Target, the DNA translocase FtsK from Vibrio (possibly a single domain of it): MPNNQESANNEQADSGENDELDSLFGEARAFVIETRRASVAALQRHFKIGYNRADRIMEQLEITGNVSTVGANGGREVLVAPQEAK

Starting antibody Fv: VH: QVQLVQSGAEVKKPGASVKVSCKASGYTSPHSQIHWVRQAPGQGLEWMGTINLESGKTNYAQKFQGRVSMTRDTSTSTVYMELSSLRYEDTAVYYCARPEHVRVYYSGNDYYIPEEYWGQGTLVTVSS VL: QSVLTQPASVSGSPGQSITISCTGTSSNVGGLLILSWYQQHPGKAPKLMIYEASKRPSGVSSRFSGSKSGNTASLTISGLQAEDEADYYCFSIPGINNWVFGGGTKLTVL

Computed backbone of the complex, before any changes:
């Protein structure tokens, strides 16, 4: 009988401890504030980036207080007012 | 309005742990985070970490990784910061801070403007 | 260890304007977009005065203004008053695990 294949050889390429903001963070922040679209798909489409990178940027936006965590309906609120008030 | 009330001053020996509480009263936003910031006597401010009240996710300063633990009790609107393996250099006033998002209605839309609330501070003295 | 450099002290006379600088040690600090200024009177908790480099929270006097250019942010206090005498800290987020206060500036009103 074949043995249970247990060796997880899933090596993460990302260390998971990288604390630097993504190089697109500032542009992504501006995009989300201006458009009010706080979704991974919107970031992927606008910046032409993969899901994992867009998701990481969205997590950074959440950690830094720019968007809410995911709500019950799967959406996020944008927590920062647009610049063009008044 | 939000008030943040912290637990009282503590005196600890080197190698011990301390657990400081921060209880919120008044209205709170569902999107709040709590930050912990300390200040050694005569020194500047030092960020220690944050805890997201909605998700319970924590984010710690590298300096404190492995020594700090932040937890929440949503039923009592209280957060805790625990610092272990205390050293003389950990003598400081420990603050909790809570950004709130004040809703402002403008041009037919809702906007959120941050306001911050700080606890009164908790002096932790590490001495032998 | 602060990556944000502030002068140790500044002074001014009542009615005048003063500026406190905050200079980053890295030109790639995206955290200057999320730059804040705090005021702290002796024995009190800090108070947020400016967020996002130039915006004021509700209840903060328009005498306080913020700006940035390149790697330097500035807090300007116009119409200086005795109660403005305090310590001032800039704050930025150069990394997710590296949220940083400047070393602080003591403002004296003479």
């Amino acid at each position: 009988m074949p043995n249970n294949q247990e060796s997880a050889n899933n090596e993460q390429a990302d260390s998971g401890e990288n604390d630097e903001l993504d190089s697109l963070f500032g542009e992504a922040r501006a995009f989300v504030i201006e458009t009010r679209r706080a979704s991974v798909a919107a970031l992927q489409r606008h910046f032409k980036i993969g899901y994992n990178r867009a998701d990481r940027i969205m997590e950074q936006l959440e950690i830094t207080g720019n968007v809410s965590t995911v709500g019950a309906n799967g959406g996020r609120e944008v927590l920062v007012a647009p610049q063009e008030a008044k | 309005q939000v008030q943040l009330v912290q637990s009282g001053a503590e005196v600890k020996k080197p190698g011990a742990s301390v657990k400081v509480s921060c209880k919120a009263s008044g209205y709170t936003s569902p999107h709040s985070q709590i930050h912990w910031v300390r200040q050694a006597p005569g020194q500047g401010l030092e960020w220690m970490g944050t805890i997201n009240l909605e998700s319970g996710k924590t984010n710690y300063a590298q300096k404190f990784q492995g020594r700090v633990s932040m937890t929440r009790d949503t039923s009592t609107s209280t957060v805790y910061m625990e610092l272990s393996s205390l050293r003389y250099e950990d003598t400081a006033v420990y603050y909790c801070a809570r950004p709130e998002h004040v809703r402002v209605y403008y041009s037919g839309n809702d906007y959120y403007i941050p306001e911050e609330y700080w606890g009164q501070g908790t002096l932790v003295t590490v001495s032998s | 260890q602060s990556v944000l450099t502030q002068p140790a002290s500044v002074s001014g006379s009542p009615g005048q304007s003063i500026t406190i600088s905050c200079t980053g040690t890295s030109s790639n600090v995206g955290g200057l977009l999320i730059l804040s200024w705090y005021q702290q009177h002796p024995g009190k908790a800090p108070k947020l005065m400016i967020y996002e480099a130039s915006k004021r929270p509700s209840g903060v006097s328009s005498r306080f203004s913020g700006s940035k250019s390149g790697n330097t942010a500035s807090l300007t206090i116009s119409g200086l008053q005795a109660e403005d005498e305090a310590d001032y800290y800039c704050f930025s987020i150069p990394g997710i695990n590296n949220w940083v206060f400047g070393g602080g500036t003591k403002l004296t009103v003479l």

The site combines a helical face of the target (Phe25, Gly26, Arg29, Gln60, Ile63, Thr64) with loops at Asp19 to Leu21, Ser68 to Thr69 and Glu77 to Lys86. At the start, the light chain covers the Asp19 loop and much of the helical face, where light Glu52 forms a salt bridge with target Arg29. The heavy chain reaches target Ile63 and the other two loops, with CDR-H3 lying along the last.

Numbering is sequential along each chain, not by an antibody scheme. All structures and binding effects here come from a model's calculations rather than from measurement. Each trial is built on and compared with the reference, the best design up to that point.

Trial 1 introduces light Pro94Leu + Trp99Gln, and predicted affinity rises sharply. In CDR-L3, Pro94 only brushes target Leu21, whereas Leu94 makes a backbone-to-backbone hydrogen bond with it. Proline has no amide hydrogen to donate, so replacing it plausibly permits this pairing. Position 99 grazes target Ile63 both before and after. The pose shifts, bringing light Ile93 against target Ile63 while heavy Gln33 loses its bond there. Neither mutation is tested alone, and both enter the reference.

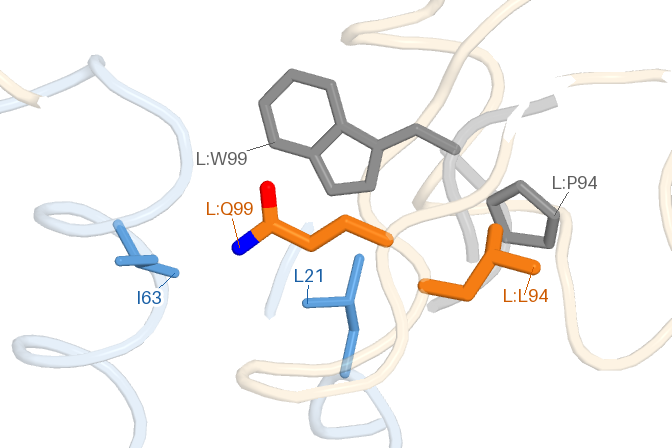
Light Pro94Leu + Trp99Gln beside target Leu21 and Ile63, with old side chains gray, new ones orange and target residues blue. Throughout, dashed lines are the polar contacts of just the one model drawn; the text counts only contacts that most of the models share.

With heavy His31Tyr + light Leu33Asp + light Ile93Ser in trial 2, the modelled interface deteriorates badly. In CDR-H1, His31 hydrogen-bonds to target Glu77 and also touches Ser68 and Leu79, but tyrosine keeps only Leu79. The small, polar Ser93 gives up isoleucine's packing against target Ile63 and Thr64. Light position 33 stays peripheral, and the pose shifts.

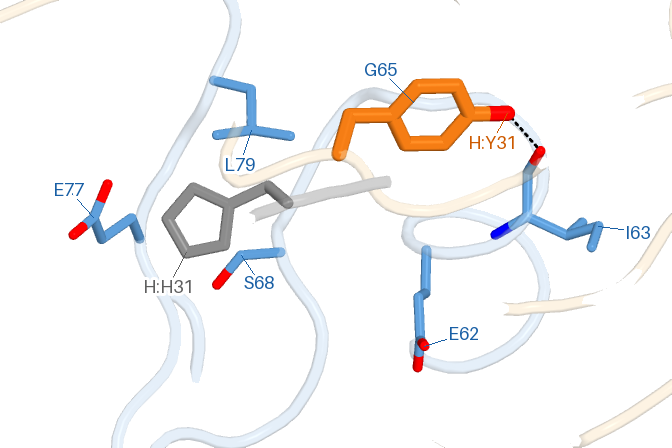
Heavy His31Tyr with target Ser68, Glu77 and Leu79.

Trial 3, heavy His101Tyr + heavy Asp110Tyr + light Pro57Ala, is predicted to be advantageous. In CDR-H3, Asp110 has no stable contact, while Tyr110 hydrogen-bonds through its backbone to target Arg36. Its neighbors engage too: heavy Asn109 meets target Arg36, Tyr111 reaches target Val80, and Tyr112 pairs backbones with target Leu79. Heavy position 101 loses its own contact with that leucine, and light position 57 stays off the interface. The gain may reflect a better-seated CDR-H3, though no mutation is isolated. All three join the reference.

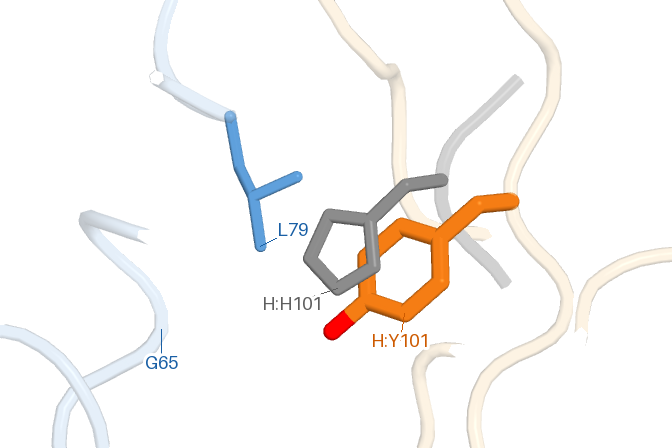
Heavy His101Tyr near target Gly65 and Leu79.

The calculation strongly disfavors trial 4, heavy Arg103Lys + light Ile34Thr. In CDR-L1, Ile34 rests against target Thr64, which the smaller, more polar threonine merely skims. Heavy Lys103 comes just within reach of target Glu77, where arginine has no lasting contact. New hydrogen bonds to target Glu62 appear, but CDR-H3 loses packing at target Arg36, Glu77 and Pro82.

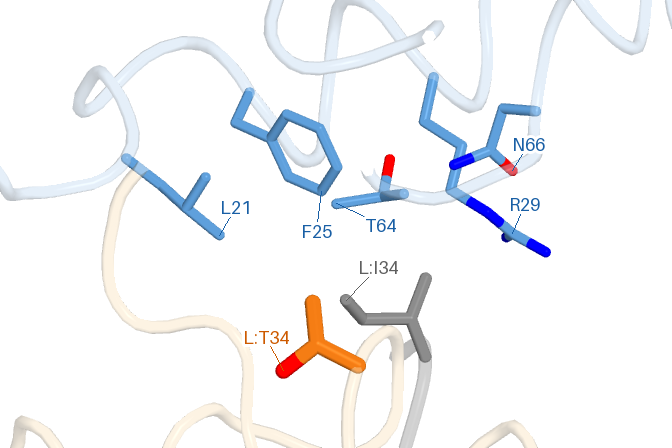
Light Ile34Thr with target Leu21, Phe25 and Thr64.

Trial 5 makes heavy Tyr111Ile + light Gly95His, and predicted affinity falls steeply. The model finds no reliable binding pose, so new contacts cannot be read. In the reference, the Tyr111 ring spreads over target Val80, Ala81, Pro82 and Ala85, a nonpolar patch that a shorter, branched side chain may cover poorly. Gly95 lies close to target Asp19 through Leu21, where histidine could crowd the loop.

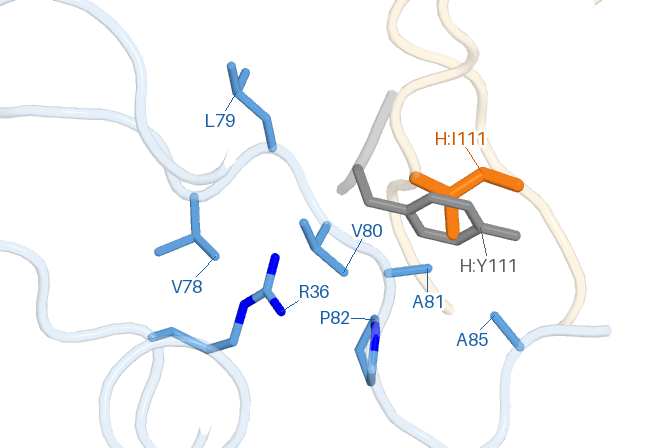
Heavy Tyr111Ile with target Val80, Ala81, Pro82 and Ala85.

Heavy Tyr111Phe + light Leu94Ile, trial 6, is disfavored by the calculation. Phenylalanine retains target Ala81, Pro82 and Ala85 but loses Val80, and Ile94 preserves the backbone bond to target Leu21. The missing hydroxyl may matter, although the branching of isoleucine could also carry a cost.

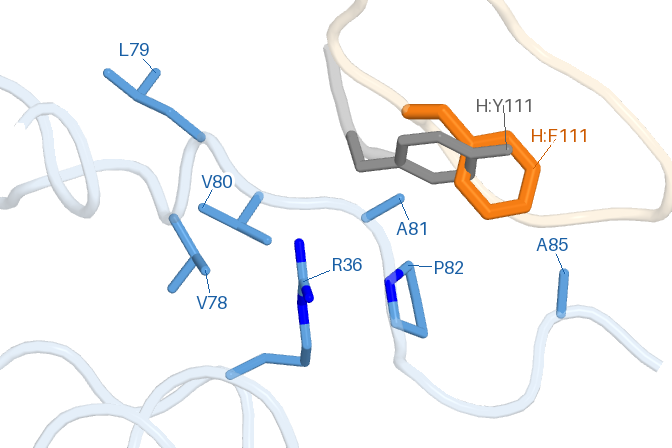
Heavy Tyr111Phe with target Val80, Ala81, Pro82 and Ala85.

In trial 7, heavy Tyr110Lys + Tyr111Arg is predicted to be very damaging. The model cannot place the antibody with confidence. Two flexible, positive side chains replace the residues that hold target Arg36 and the nonpolar patch, so charge repulsion and lost ring packing are both plausible causes.

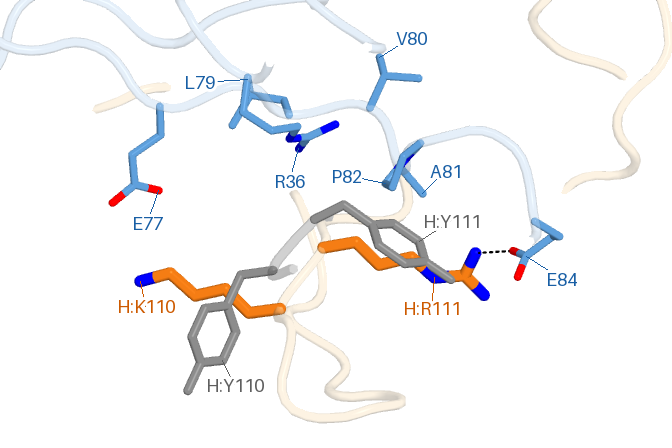
Heavy Tyr110Lys + Tyr111Arg near target Arg36, Val80, Ala81 and Pro82.

Trial 8 combines heavy Tyr110Lys + heavy Tyr111Arg + light Leu33Ile, and predicted affinity again drops far below the reference. No dependable pose emerges. Light Leu33 only skirts target Gly26 and Arg29, and changing it does not rescue the heavy-chain pair.

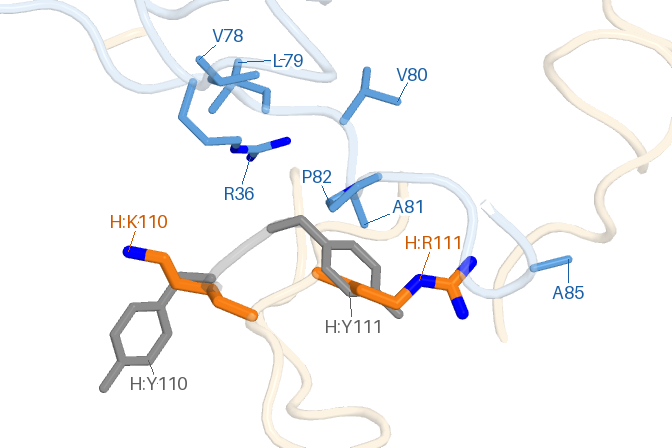
Heavy Tyr110Lys + Tyr111Arg with target Arg36 and Val78 to Pro82.

The mutations of trial 9 are heavy Asn109Ser + light Asn98Lys, and the modelled interface deteriorates. The shorter Ser109 loses asparagine's contacts with target Arg36 and Pro82, and heavy Tyr110 loses its bond to Arg36. Light Asn98 has a backbone hydrogen bond to target Asp19, while lysine only hovers near Asp19 and Glu20, forming no salt bridge despite the complementary charge.

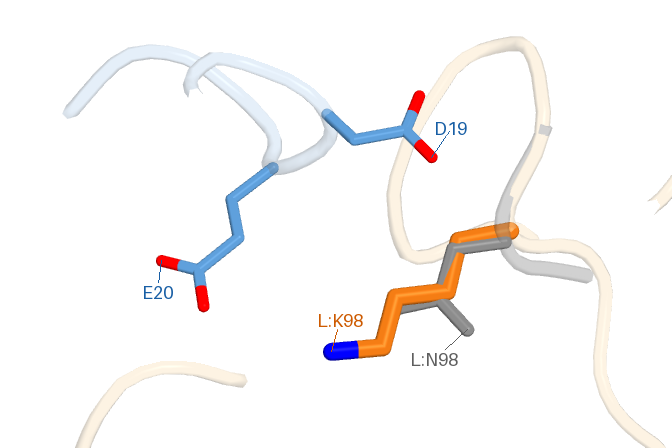
Light Asn98Lys beside target Asp19 and Glu20.

Light Ser27Thr + Ile93Leu in trial 10 is heavily disfavored by the calculation. Position 27 loses only a faint contact with target Glu20. Leu93 keeps target Ile63 and Thr64 and adds Leu21, but light Ile96 and Asn97 lose their backbone bonds to target Asp19, while light Gly95 gains one. Leucine's different shape may disturb how CDR-L3 meets that loop.

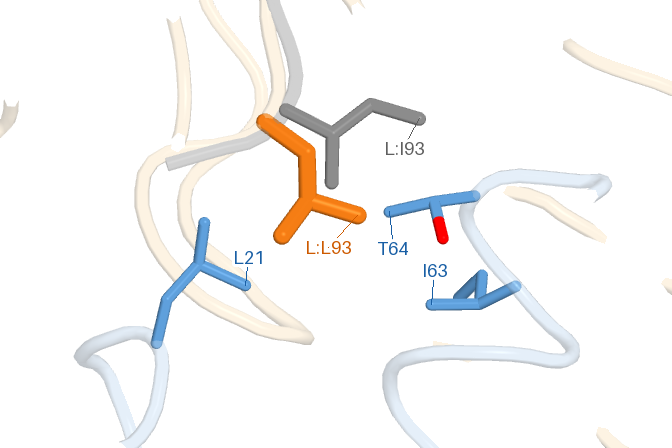
Light Ile93Leu with target Leu21, Ile63 and Thr64.

Trial 11 tests heavy Tyr110Asp + Tyr112Phe, and predicted affinity falls. Restoring the original aspartate removes the backbone bond to target Arg36, and heavy Asn109 slips off that arginine too. Phe112 keeps its packing against target Glu77 and Leu79 and the backbone pairing, but has no hydroxyl for the hydrogen bond to Glu77. A new salt bridge from heavy Arg103 to target Glu77 apparently does not compensate.

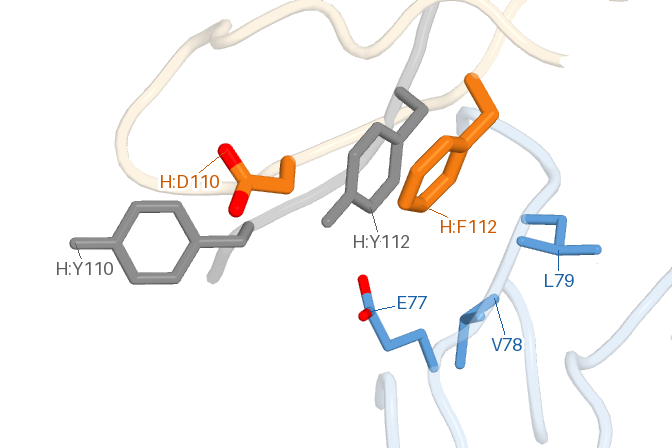
Heavy Tyr110Asp + Tyr112Phe with target Glu77, Val78 and Leu79.

For heavy Tyr110Glu + light Gln99Tyr, trial 12, the calculation predicts severe damage. Tyr99 gains a hydrogen bond to the backbone of target Ile63, which glutamine only grazes, but the pose shifts. Glu110 loses the bond to target Arg36, and heavy Tyr111 comes off target Val80 and Ala81. As with aspartate, a negative charge here does not secure the arginine.

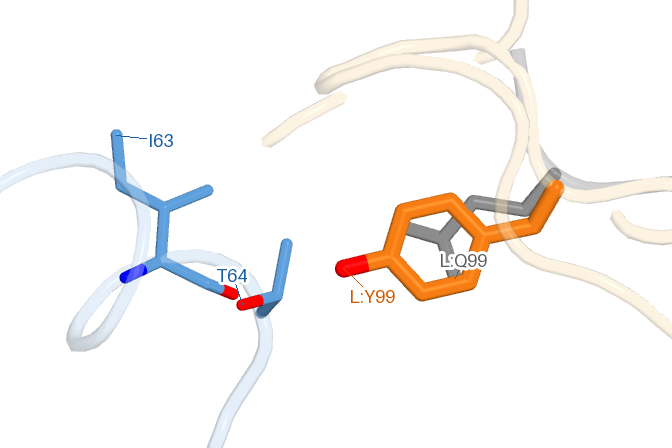
Light Gln99Tyr near target Ile63 and Thr64, with the old binder laid onto the new pose.

Trial 13 brings heavy Glu54Met + heavy Tyr106Asn + light Ile34Pro, and the modelled interface deteriorates markedly. In CDR-H2, Met54 weakens the contact with target Thr69. Asn106 loses tyrosine's contact with target Ala85, while Pro34 still touches target Thr64. As in trial 4, bonds to target Glu62 appear while CDR-H3 loses packing at target Arg36 and Pro82, suggesting an unprofitable trade.

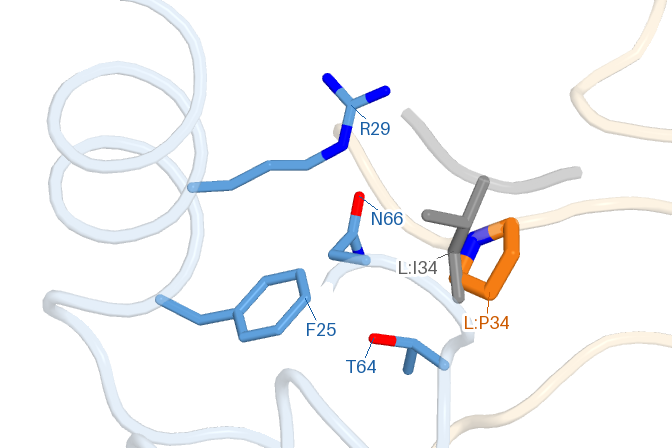
Light Ile34Pro with target Phe25, Arg29 and Thr64.

With heavy Tyr112Phe + light Ile93Arg, trial 14 sees a large fall in predicted affinity. Phe112 again lacks the bond to target Glu77, and this time also loses the backbone pairing with Leu79. Arg93 keeps target Thr64 but exchanges packing against Ile63 for a hydrogen bond to its backbone, placing a charge where a nonpolar side chain may fit better. Heavy Asn109 and Tyr110 both release target Arg36.

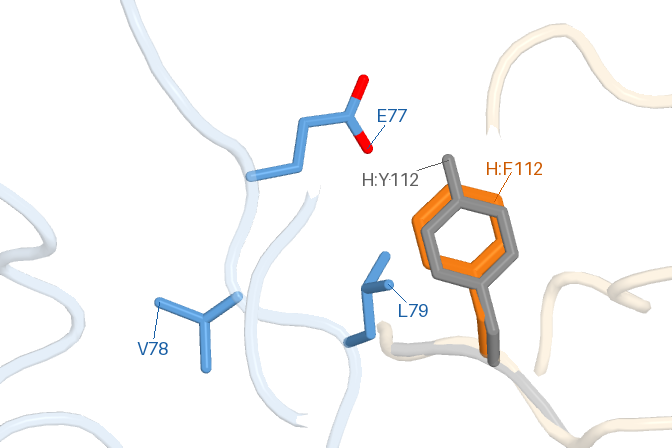
Heavy Tyr112Phe with target Glu77, Val78 and Leu79.

Trial 15, heavy Asn109Ser + light Leu33Ile + light Asn98Lys, is strongly disfavored by the calculation. Ser109 and Lys98 shed their target contacts much as in trial 9. Ile33 now leans on target Arg29, yet heavy Tyr112 also loses its pairing with target Leu79. The drop is larger than in trial 9, suggesting that Leu33Ile adds a cost in this background.

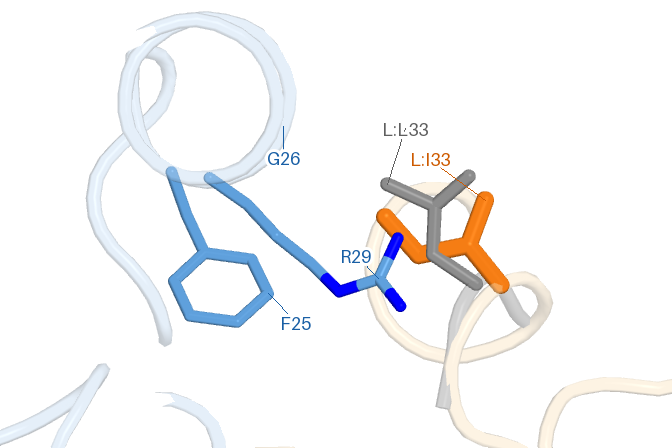
Light Leu33Ile with target Phe25, Gly26 and Arg29.

The best design overall comes from trial 3 and carries heavy His101Tyr + Asp110Tyr and light Pro57Ala + Pro94Leu + Trp99Gln. Its interface is confidently modelled, and its predicted affinity is far above that of the start.

Final sequence: VH: QVQLVQSGAEVKKPGASVKVSCKASGYTSPHSQIHWVRQAPGQGLEWMGTINLESGKTNYAQKFQGRVSMTRDTSTSTVYMELSSLRYEDTAVYYCARPEYVRVYYSGNYYYIPEEYWGQGTLVTVSS VL: QSVLTQPASVSGSPGQSITISCTGTSSNVGGLLILSWYQQHPGKAPKLMIYEASKRASGVSSRFSGSKSGNTASLTISGLQAEDEADYYCFSILGINNQVFGGGTKLTVL

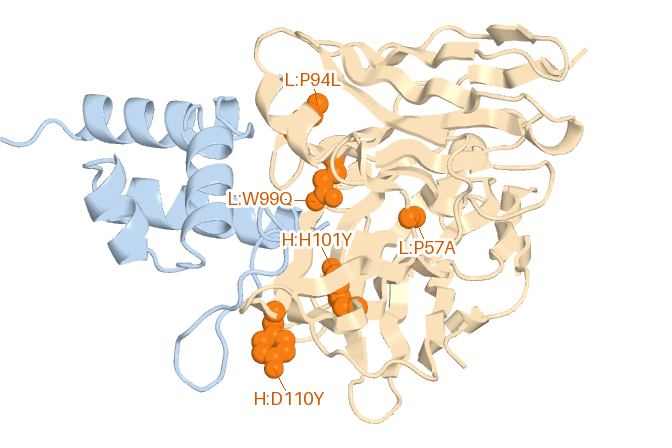
The whole final complex, with the target pale blue, the binder pale orange and side chains that differ from the start as orange spheres.

The predictions favor a binder that holds this target with both CDR3 loops, though every trial changes several residues and single-position preferences remain inferences. On the heavy chain, they favor Asn109 and Tyr110 at target Arg36, Tyr111 across the nonpolar Val80 to Ala85 patch, and Tyr112 bonding to target Glu77 and the Leu79 backbone, with His31 also bonding to Glu77. On the light chain, they favor Leu94 pairing with the target Leu21 backbone, the backbone of positions 96 to 98 holding target Asp19, and branched, nonpolar Ile93 and Ile34 against target Thr64, with Ile93 also covering Ile63. The salt bridge from light Glu52 to target Arg29 persists but is never tested by mutation.

The calculations argue against charged side chains at heavy 110 and 111, against replacing heavy Tyr111 or Tyr112 even with phenylalanine, and against swapping either light-chain isoleucine. They also disfavor gaining contacts around target Glu62 and Ile63 at the expense of the CDR-H3 hold on Arg36 and the Glu77 to Ala85 loop.